# Shaping a nanobody against a SOUL heme-binding protein

The target is the SOUL heme-binding protein from Rubritalea.

Target sequence: MKRVTKWIVSGMGLLGLTLFATMTASAIEKPEFEQLVKDGKMEVRKYAKIHIVSTSMEQEGQRNSAFRKLANYIGKGNEKQQKIKMTAPVIVDHSQKKDKADGAKVTMSFVVPKKVVEAGIPEPTDPDVKLSVIEGGKYAVTSFMNSNSEKARQEAITELRAWIKEKGYKEKGEPSFAFYNPPWIPQALRTNEVWIEID

Starting nanobody, numbered sequentially rather than by an antibody scheme: QVQLQESGGGLVQPGGSLRLSCAASGFTFSDYPMSWVRQAPGEGREWVSSIDDDGDNTWYADSVKGRFTIARDNVKNTLYLLMDSLKSDDTAVYYCAKHDVLGPGDVTTYWGQGTQVTVSS

Here is the predicted structure of the unmutated complex.
Amino acid sequence: MKRVTKWIVSGMGLLGLTLFATMTASAIEKPEFEQLVKDGKMEVRKYAKIHIVSTSMEQEGQRNSAFRKLANYIGKGNEKQQKIKMTAPVIVDHSQKKDKADGAKVTMSFVVPKKVVEAGIPEPTDPDVKLSVIEGGKYAVTSFMNSNSEKARQEAITELRAWIKEKGYKEKGEPSFAFYNPPWIPQALRTNEVWIEID
Amino acid sequence: QVQLQESGGGLVQPGGSLRLSCAASGFTFSDYPMSWVRQAPGEGREWVSSIDDDGDNTWYADSVKGRFTIARDNVKNTLYLLMDSLKSDDTAVYYCAKHDVLGPGDVTTYWGQGTQVTVSS
């Protein structure tokens, strides 16, 4: 359902300053969680199962192609030709170099909106796009700035792992990155996170 | 060819209000996110506000939050910036911007010619 913006879209003129004071902007949908621990920028969150749509890349230079495939899926590239609202975060996983025959592999995922999950997630028409889940569980989370910096990403992992060890938690999986802001928002203002599942 | 033409700027006293408009043509307006960006004299460009393709989500710089409202009319292909409680620091040329997102690191931005807003005491 559209809210305040539909009223503005109807070509509202300069009708009065008081009309603008009542406008409410909607927020982009995000997965719900229970915050179990908050320690500065370090958190432990409990997530239920998260339904995702994903595609994989053979190389880092193909991130834009992966984004376009997922954007096409939520556009009309699915069996219902259904436009699906964009959500946050975009989740990116990097495979370990142990799969050297194929090189480094990156998986990019969009979160499926709750209402679409409830109504039935339409199948992708692109064979490179897959429906999947991130299993529910506890996640250690920290934030970082400058999503394009490999150094910033690695420093965030290092800090989070040190914190996990200091608190006595046990890691259960590899780090994932969560990118919350659309690419048209200035990079200095973007919110990024590292997630590591824990026991 | 992408064309963006801003209007509605002018001279206003502090505490006043203005509505900026940006007429868009040469592309399917309702398919693209849009922004307002401003440039004060002697300064670099400062992002002001953004709106997604259908208008459901909006973003604001902290310096304008609560005072400015971005809106769009996808029938008239027009972007708006409603500015209230204007301050002298809001004096700038205001640009309409269209974003072509090809990927997270691949955004092409098209700019309008700008409209001058002057807030003078």

All structures and binding outcomes here are computed predictions, with no measurements behind them.

## CDR3 and the neighboring loops

Should G105→W go into affinity maturation? Yes; it is predicted to boost binding. In the binder's CDR3, G105 only grazes target N64. The pose shifts, and W105 lies against target R63, N148 and F179, probably covering surface that glycine cannot reach. This variant becomes the template, the best design so far and the base for further swaps.

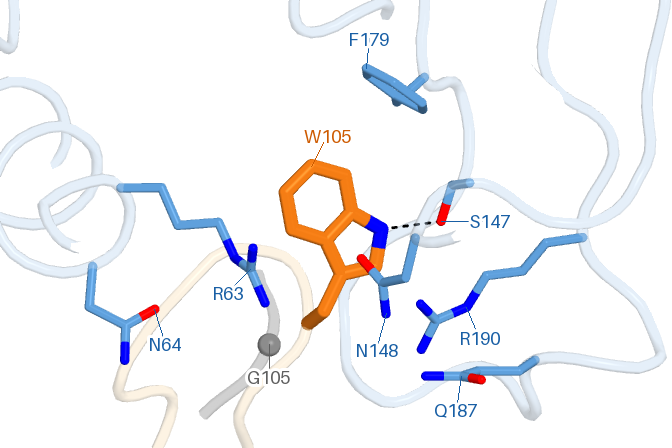
G105→W, with the old residue gray, the new one orange, and target R63, N148 and F179 among the blue residues. Dashes in these pictures mark polar contacts in a single prediction; a bond that most other predictions lack is treated as absent in the text.

Would dropping P33→A from the panel mean missing a better binder? No, predicted binding is about the same. Both residues at this CDR1 position rest against target W184, so the proline ring seems dispensable. The template keeps P33.

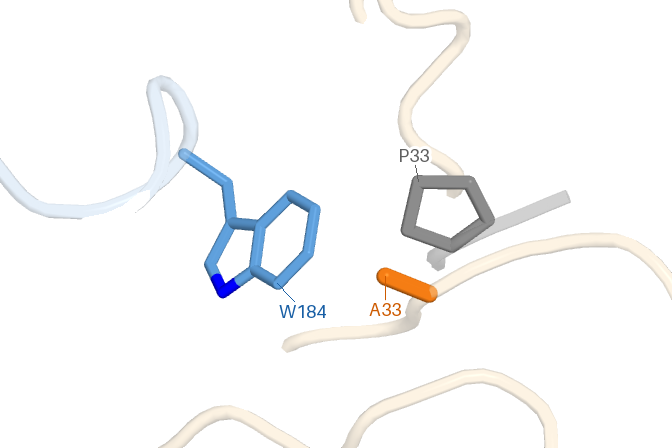
P33→A beside target W184.

Does the N57→G variant bind more tightly than the template? No, about as tightly in the model. N57 in CDR2 contacts target I28, while glycine only skims I28 and S26. Binder W59 picks up a contact with I28, which may compensate. The template is unchanged.

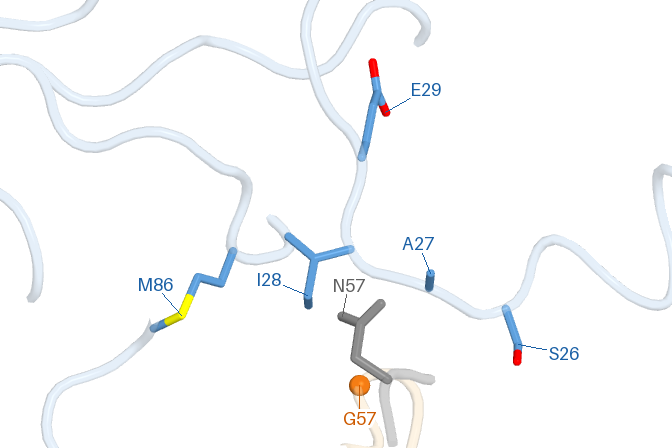
N57→G near target S26 and I28.

Should T58→A/V101→I/G103→R/P104→G go into affinity maturation? No; it is predicted to undermine binding severely. In the template, V101 in CDR3 meets target F67, P183 and W184, and binder P104 meets target R63 and F67. Binder T58 and G103 make only glancing contact. The variant has no reliable pose, so its contacts are unknown, and no single swap can be blamed.

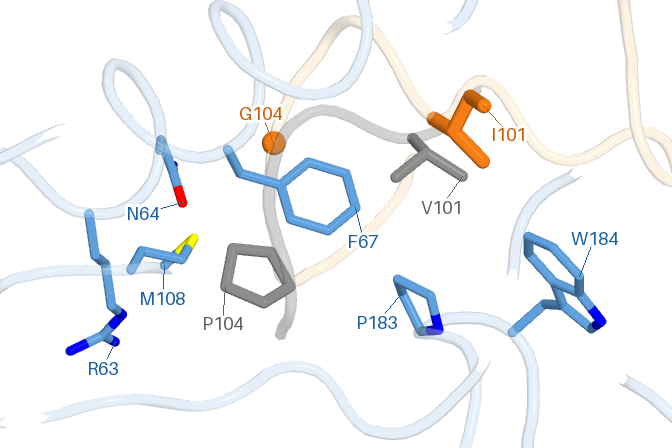
V101→I/P104→G laid onto the template's pose, near target R63, F67, P183 and W184.

## Around target W184

Would leaving out S35→W mean missing a better binder? No, drop it; computed binding declines steeply. S35 in CDR1 sits at the edge of target W184, and with tryptophan there the binder cannot be placed with confidence. A large ring may take up room that W184 needs.

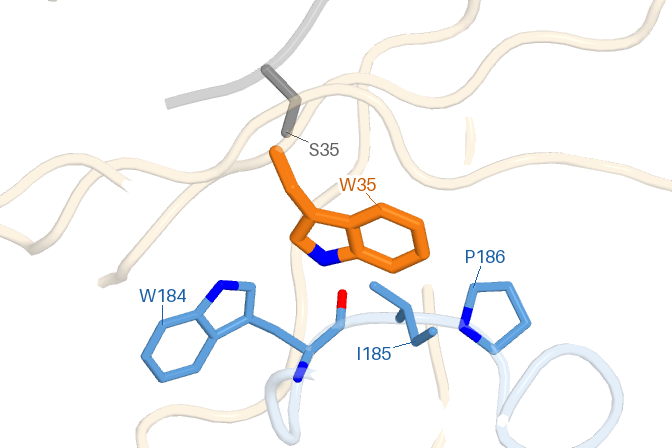
S35→W near target W184, I185 and P186.

Does the H99→A variant hold the target more tightly than the template does? No, far less tightly, by prediction. H99 in CDR3 lies against target W184, and the alanine variant yields no dependable pose. The histidine ring probably gives W184 support that a methyl group cannot.

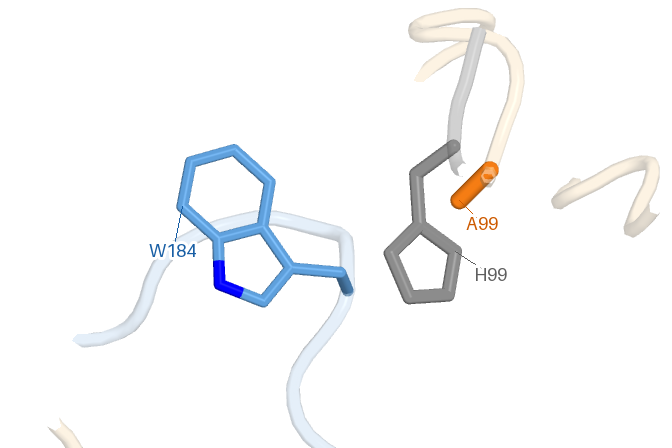
H99→A laid onto the template's pose, beside target W184.

Does W59→Y belong in affinity maturation? No; it is expected to weaken binding. W59 in CDR2 spans target P182, W184 and I185, whereas tyrosine keeps only P182 and I185. Binder S50 gains packing and a hydrogen bond with target W184, but these apparently do not replace the broader ring.

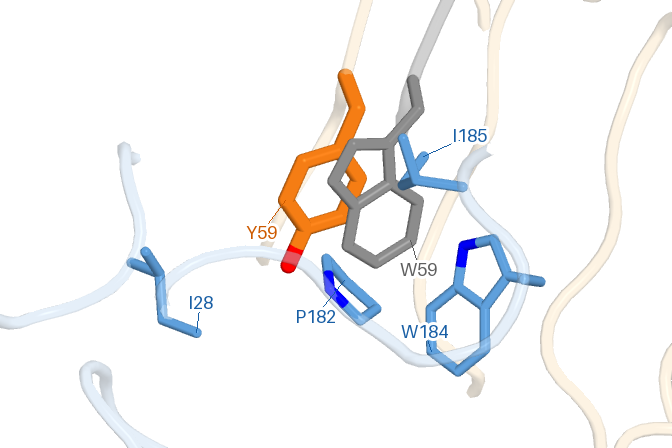
W59→Y with target P182, W184 and I185.

## Between the target's N64 helix and P183 loop

Would dropping D106→Y cost the panel a better binder? No; modelled binding falls sharply. D106 in CDR3 forms a hydrogen bond with target N64. Tyrosine loses that bond and only brushes target N64 and P183, suggesting that a short polar group suits this spot better than a bulky ring.

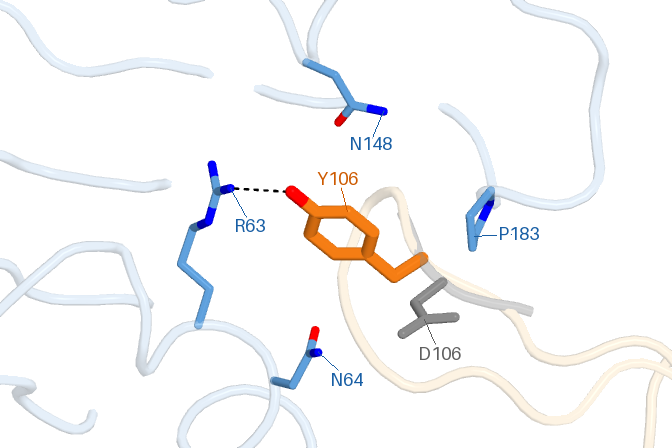
D106→Y near target N64 and P183.

Does D53→N/D54→L/G103→D/V107→Y bind more tightly than the template? No, it is predicted to bind much less tightly. In CDR2, D53's salt bridge to target K83 and D54's light contact with target K85 disappear. In CDR3, D103 skims target M108 and P183, while Y107 adds target W184 to valine's P183 contact.

The pose shifts, and binder Y32 and S50 gain hydrogen bonds to target R68 and W184, respectively. However, binder W59, P104 and D106 lose their respective contacts with target W184, F67 and N64. The swaps' individual effects cannot be separated.

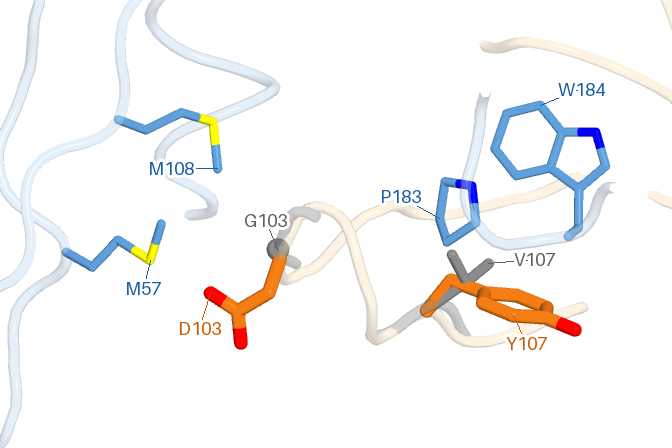
G103→D/V107→Y near target M108, P183 and W184, with the old binder laid onto the new pose.

Should V101→L go into affinity maturation? No; it lowers predicted binding. Both side chains touch target F67, P183 and W184, so the contacts do not explain the loss. Compact valine may simply fit between these rings better.

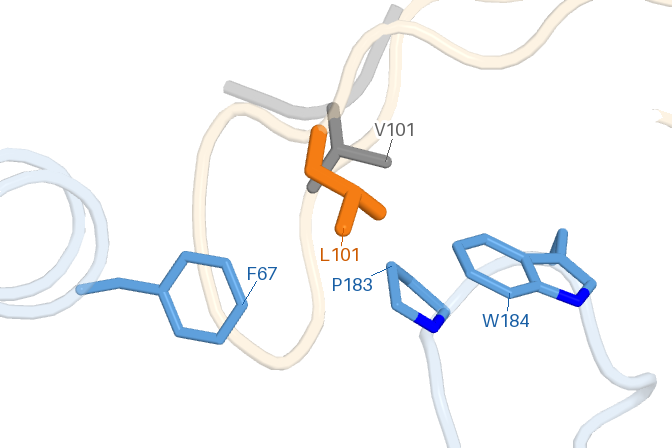
V101→L among target F67, P183 and W184.

Would omitting D52→S mean missing a better binder? No, computed binding hardly changes. D52 in CDR2 forms a salt bridge with target K85 in the starting design, but in the template it merely grazes target W184, so there may be little to lose. Serine makes no lasting contact, the pose shifts, and binder W59 reaches target M86. The template keeps D52.

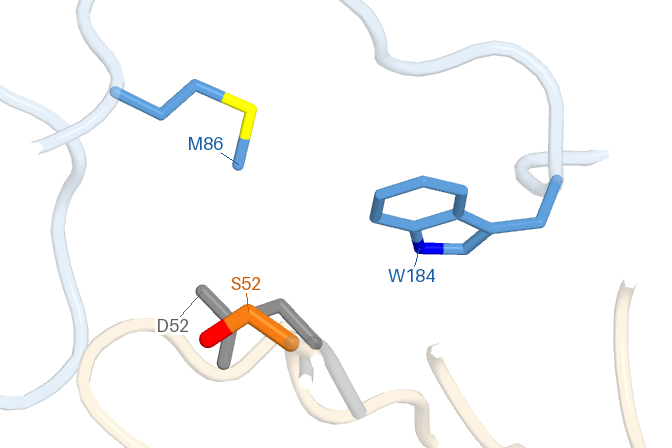
D52→S near target M86 and W184.

Does the G103→H variant bind more tightly than the template? No, far less tightly in the model. Binder G103 lightly touches target N64, F67 and P183. Histidine presses against N64 and hydrogen-bonds to it, but the pose shifts: binder V101 loses target F67 and P183, and binder D106 loses its own bond to N64. The added side chain appears to displace more valuable contacts than it makes.

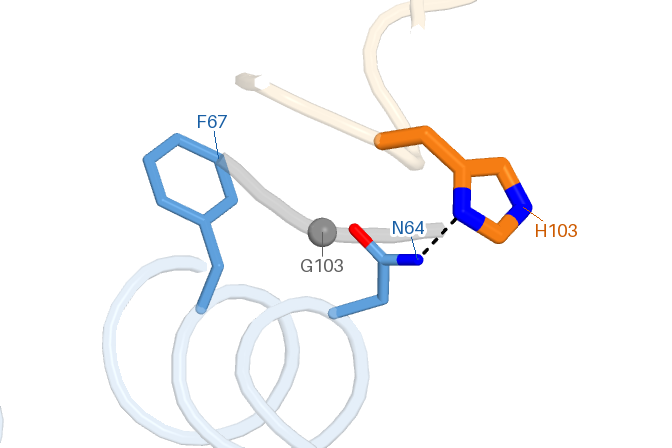
G103→H beside target N64 and F67.

## The target surface from F179 to I185

Should P33→Y enter affinity maturation? No; it is predicted to weaken binding greatly. Tyrosine still contacts target W184, and binder S35 and S50 gain hydrogen bonds to that residue, but binder W59 loses target W184 and I185. Since alanine is tolerated here, excess bulk is the likely problem.

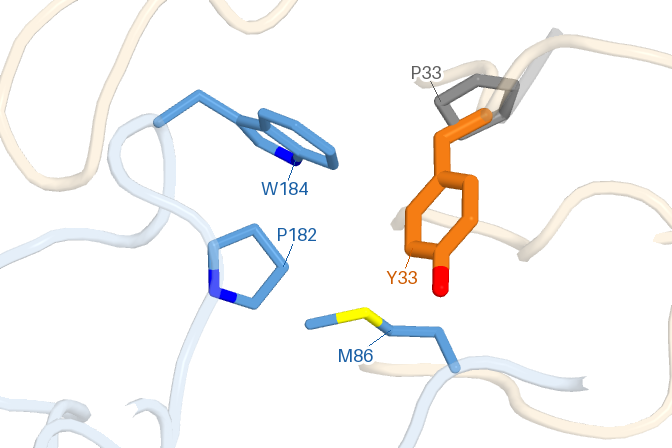
P33→Y near target M86, P182 and W184.

Would dropping W105→F mean missing a better binder? Yes, keep it; it is predicted to bind better. Phenylalanine meets target R63, N148 and F179 just as tryptophan does, so the contacts leave the gain unexplained. Either flat ring plausibly suits the arginine, amide and aromatic surfaces here. The F105 variant becomes the template.

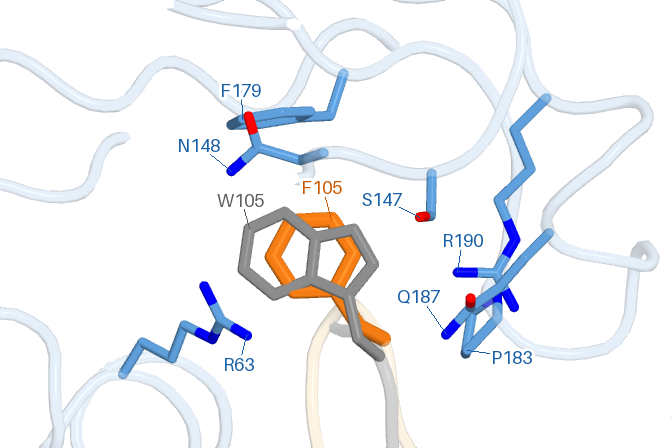
W105→F with target R63, N148 and F179.

Does the V101→Y variant bind more tightly than this template? No, much less tightly, by prediction. Tyrosine retains valine's contacts with target F67, P183 and W184, but the pose shifts and binder P104 loses target R63. Together with the leucine result, this suggests little spare room at position 101.

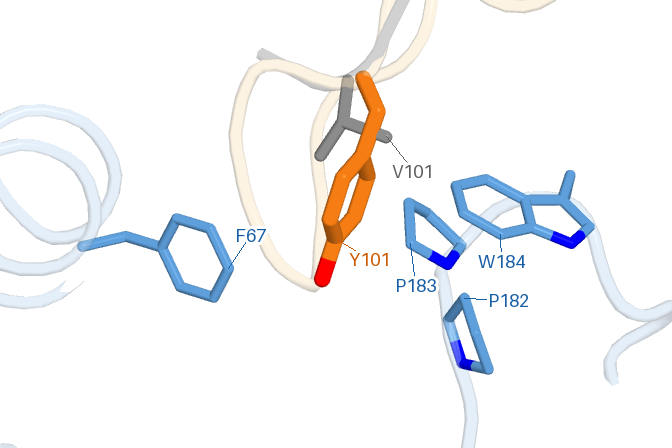
V101→Y among target F67, P183 and W184.

Should W59→Y go into affinity maturation on the F105 template? No; modelled binding declines here too. Of tryptophan's target partners P182, W184 and I185, tyrosine retains only I185. Binder L102 also loses its backbone hydrogen bond to target R68. On both templates, the smaller ring seems unable to span this loop.

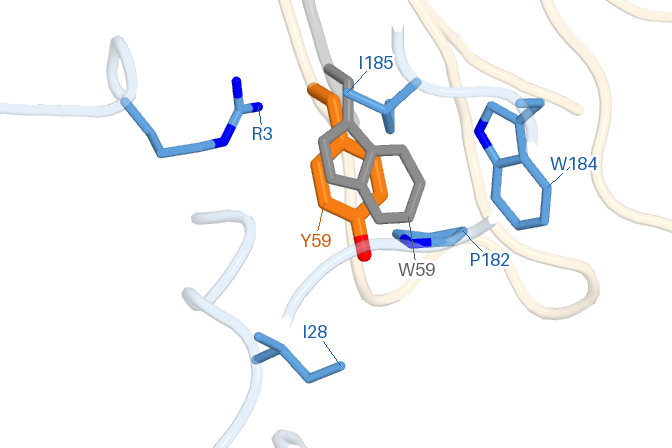
W59→Y near target P182, W184 and I185.

Would leaving out S50→Y/H99→W/V101→F/P104→I mean missing a better binder? No, drop it; predicted binding is far weaker. In the template, S50 in CDR2 skims target W184 and I185, binder H99 and V101 lie against W184, and binder P104 meets target R63, N64 and F67. The variant gives no trustworthy pose. Three enlarged side chains may crowd W184, though none can be singled out.

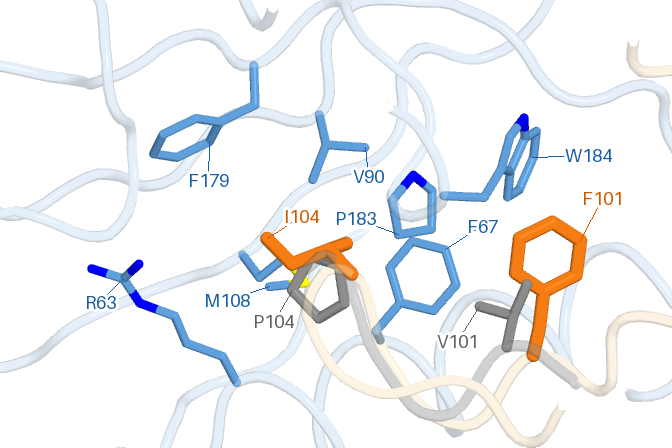
V101→F/P104→I near target R63, F67, P183 and W184.

Does P33→A/L102→I/P104→Y/F105→W bind more tightly than the template? Yes, more tightly in the model, and it becomes the template. Binder A33 keeps the contact with target W184, and I102 keeps the backbone hydrogen bond to target R68. Binder W105 retains phenylalanine's partners and adds a hydrogen bond to target S147.

Where binder P104 touches target R63, N64 and F67, Y104 reaches F67, V90, F179, N181 and P183, and hydrogen-bonds to the N181 backbone. Tyrosine plausibly suits this mostly hydrophobic patch with a polar edge. Still, the four swaps arrive together, so the gain belongs to the combination.

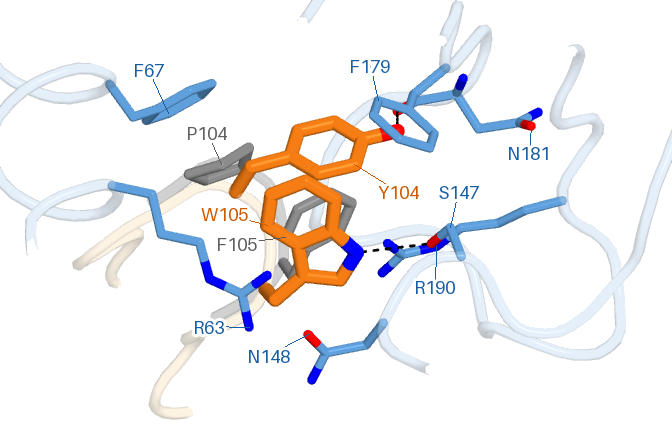
P104→Y/F105→W with target R63, F67, S147, F179 and N181.

## The whole interface

This last variant is the best overall, with far better predicted binding than the starting design. Relative to the start, it carries P33→A/L102→I/P104→Y/G105→W, and its interface is modelled with confidence.

Final sequence: QVQLQESGGGLVQPGGSLRLSCAASGFTFSDYAMSWVRQAPGEGREWVSSIDDDGDNTWYADSVKGRFTIARDNVKNTLYLLMDSLKSDDTAVYYCAKHDVIGYWDVTTYWGQGTQVTVSS

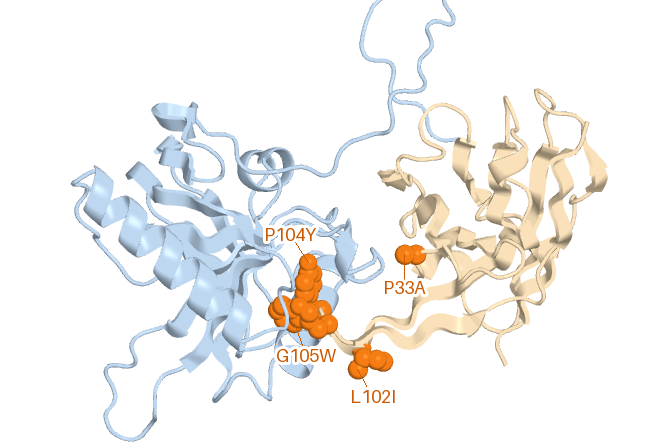
The final complex, with the target pale blue, the binder pale orange and the side chains that differ from the start as orange spheres.

The predictions favor an aromatic ring at binder position 105, facing target R63, N148 and F179. Phenylalanine beats tryptophan as a single swap, while the best combination pairs W105 with Y104. Nearby in CDR3, they favor compact V101, glycine at 103, and D106 as a hydrogen-bond partner for target N64.

Around target W184, they favor binder H99, the broad ring of W59, and small residues at 33 and 35. Binder positions 52 and 57 tolerate the smaller residues tried. The best design also retains framework W47 against target I185, P186 and L189, and CDR2 aspartates paired with target K83 and K85, though none of these is tested alone.

The predictions argue against added bulk at binder positions 33, 35, 101, 103 and 106, and against trimming W59 or H99. A new hydrogen bond appears to be a poor trade when it comes at the expense of packing on target F67, P183 or W184.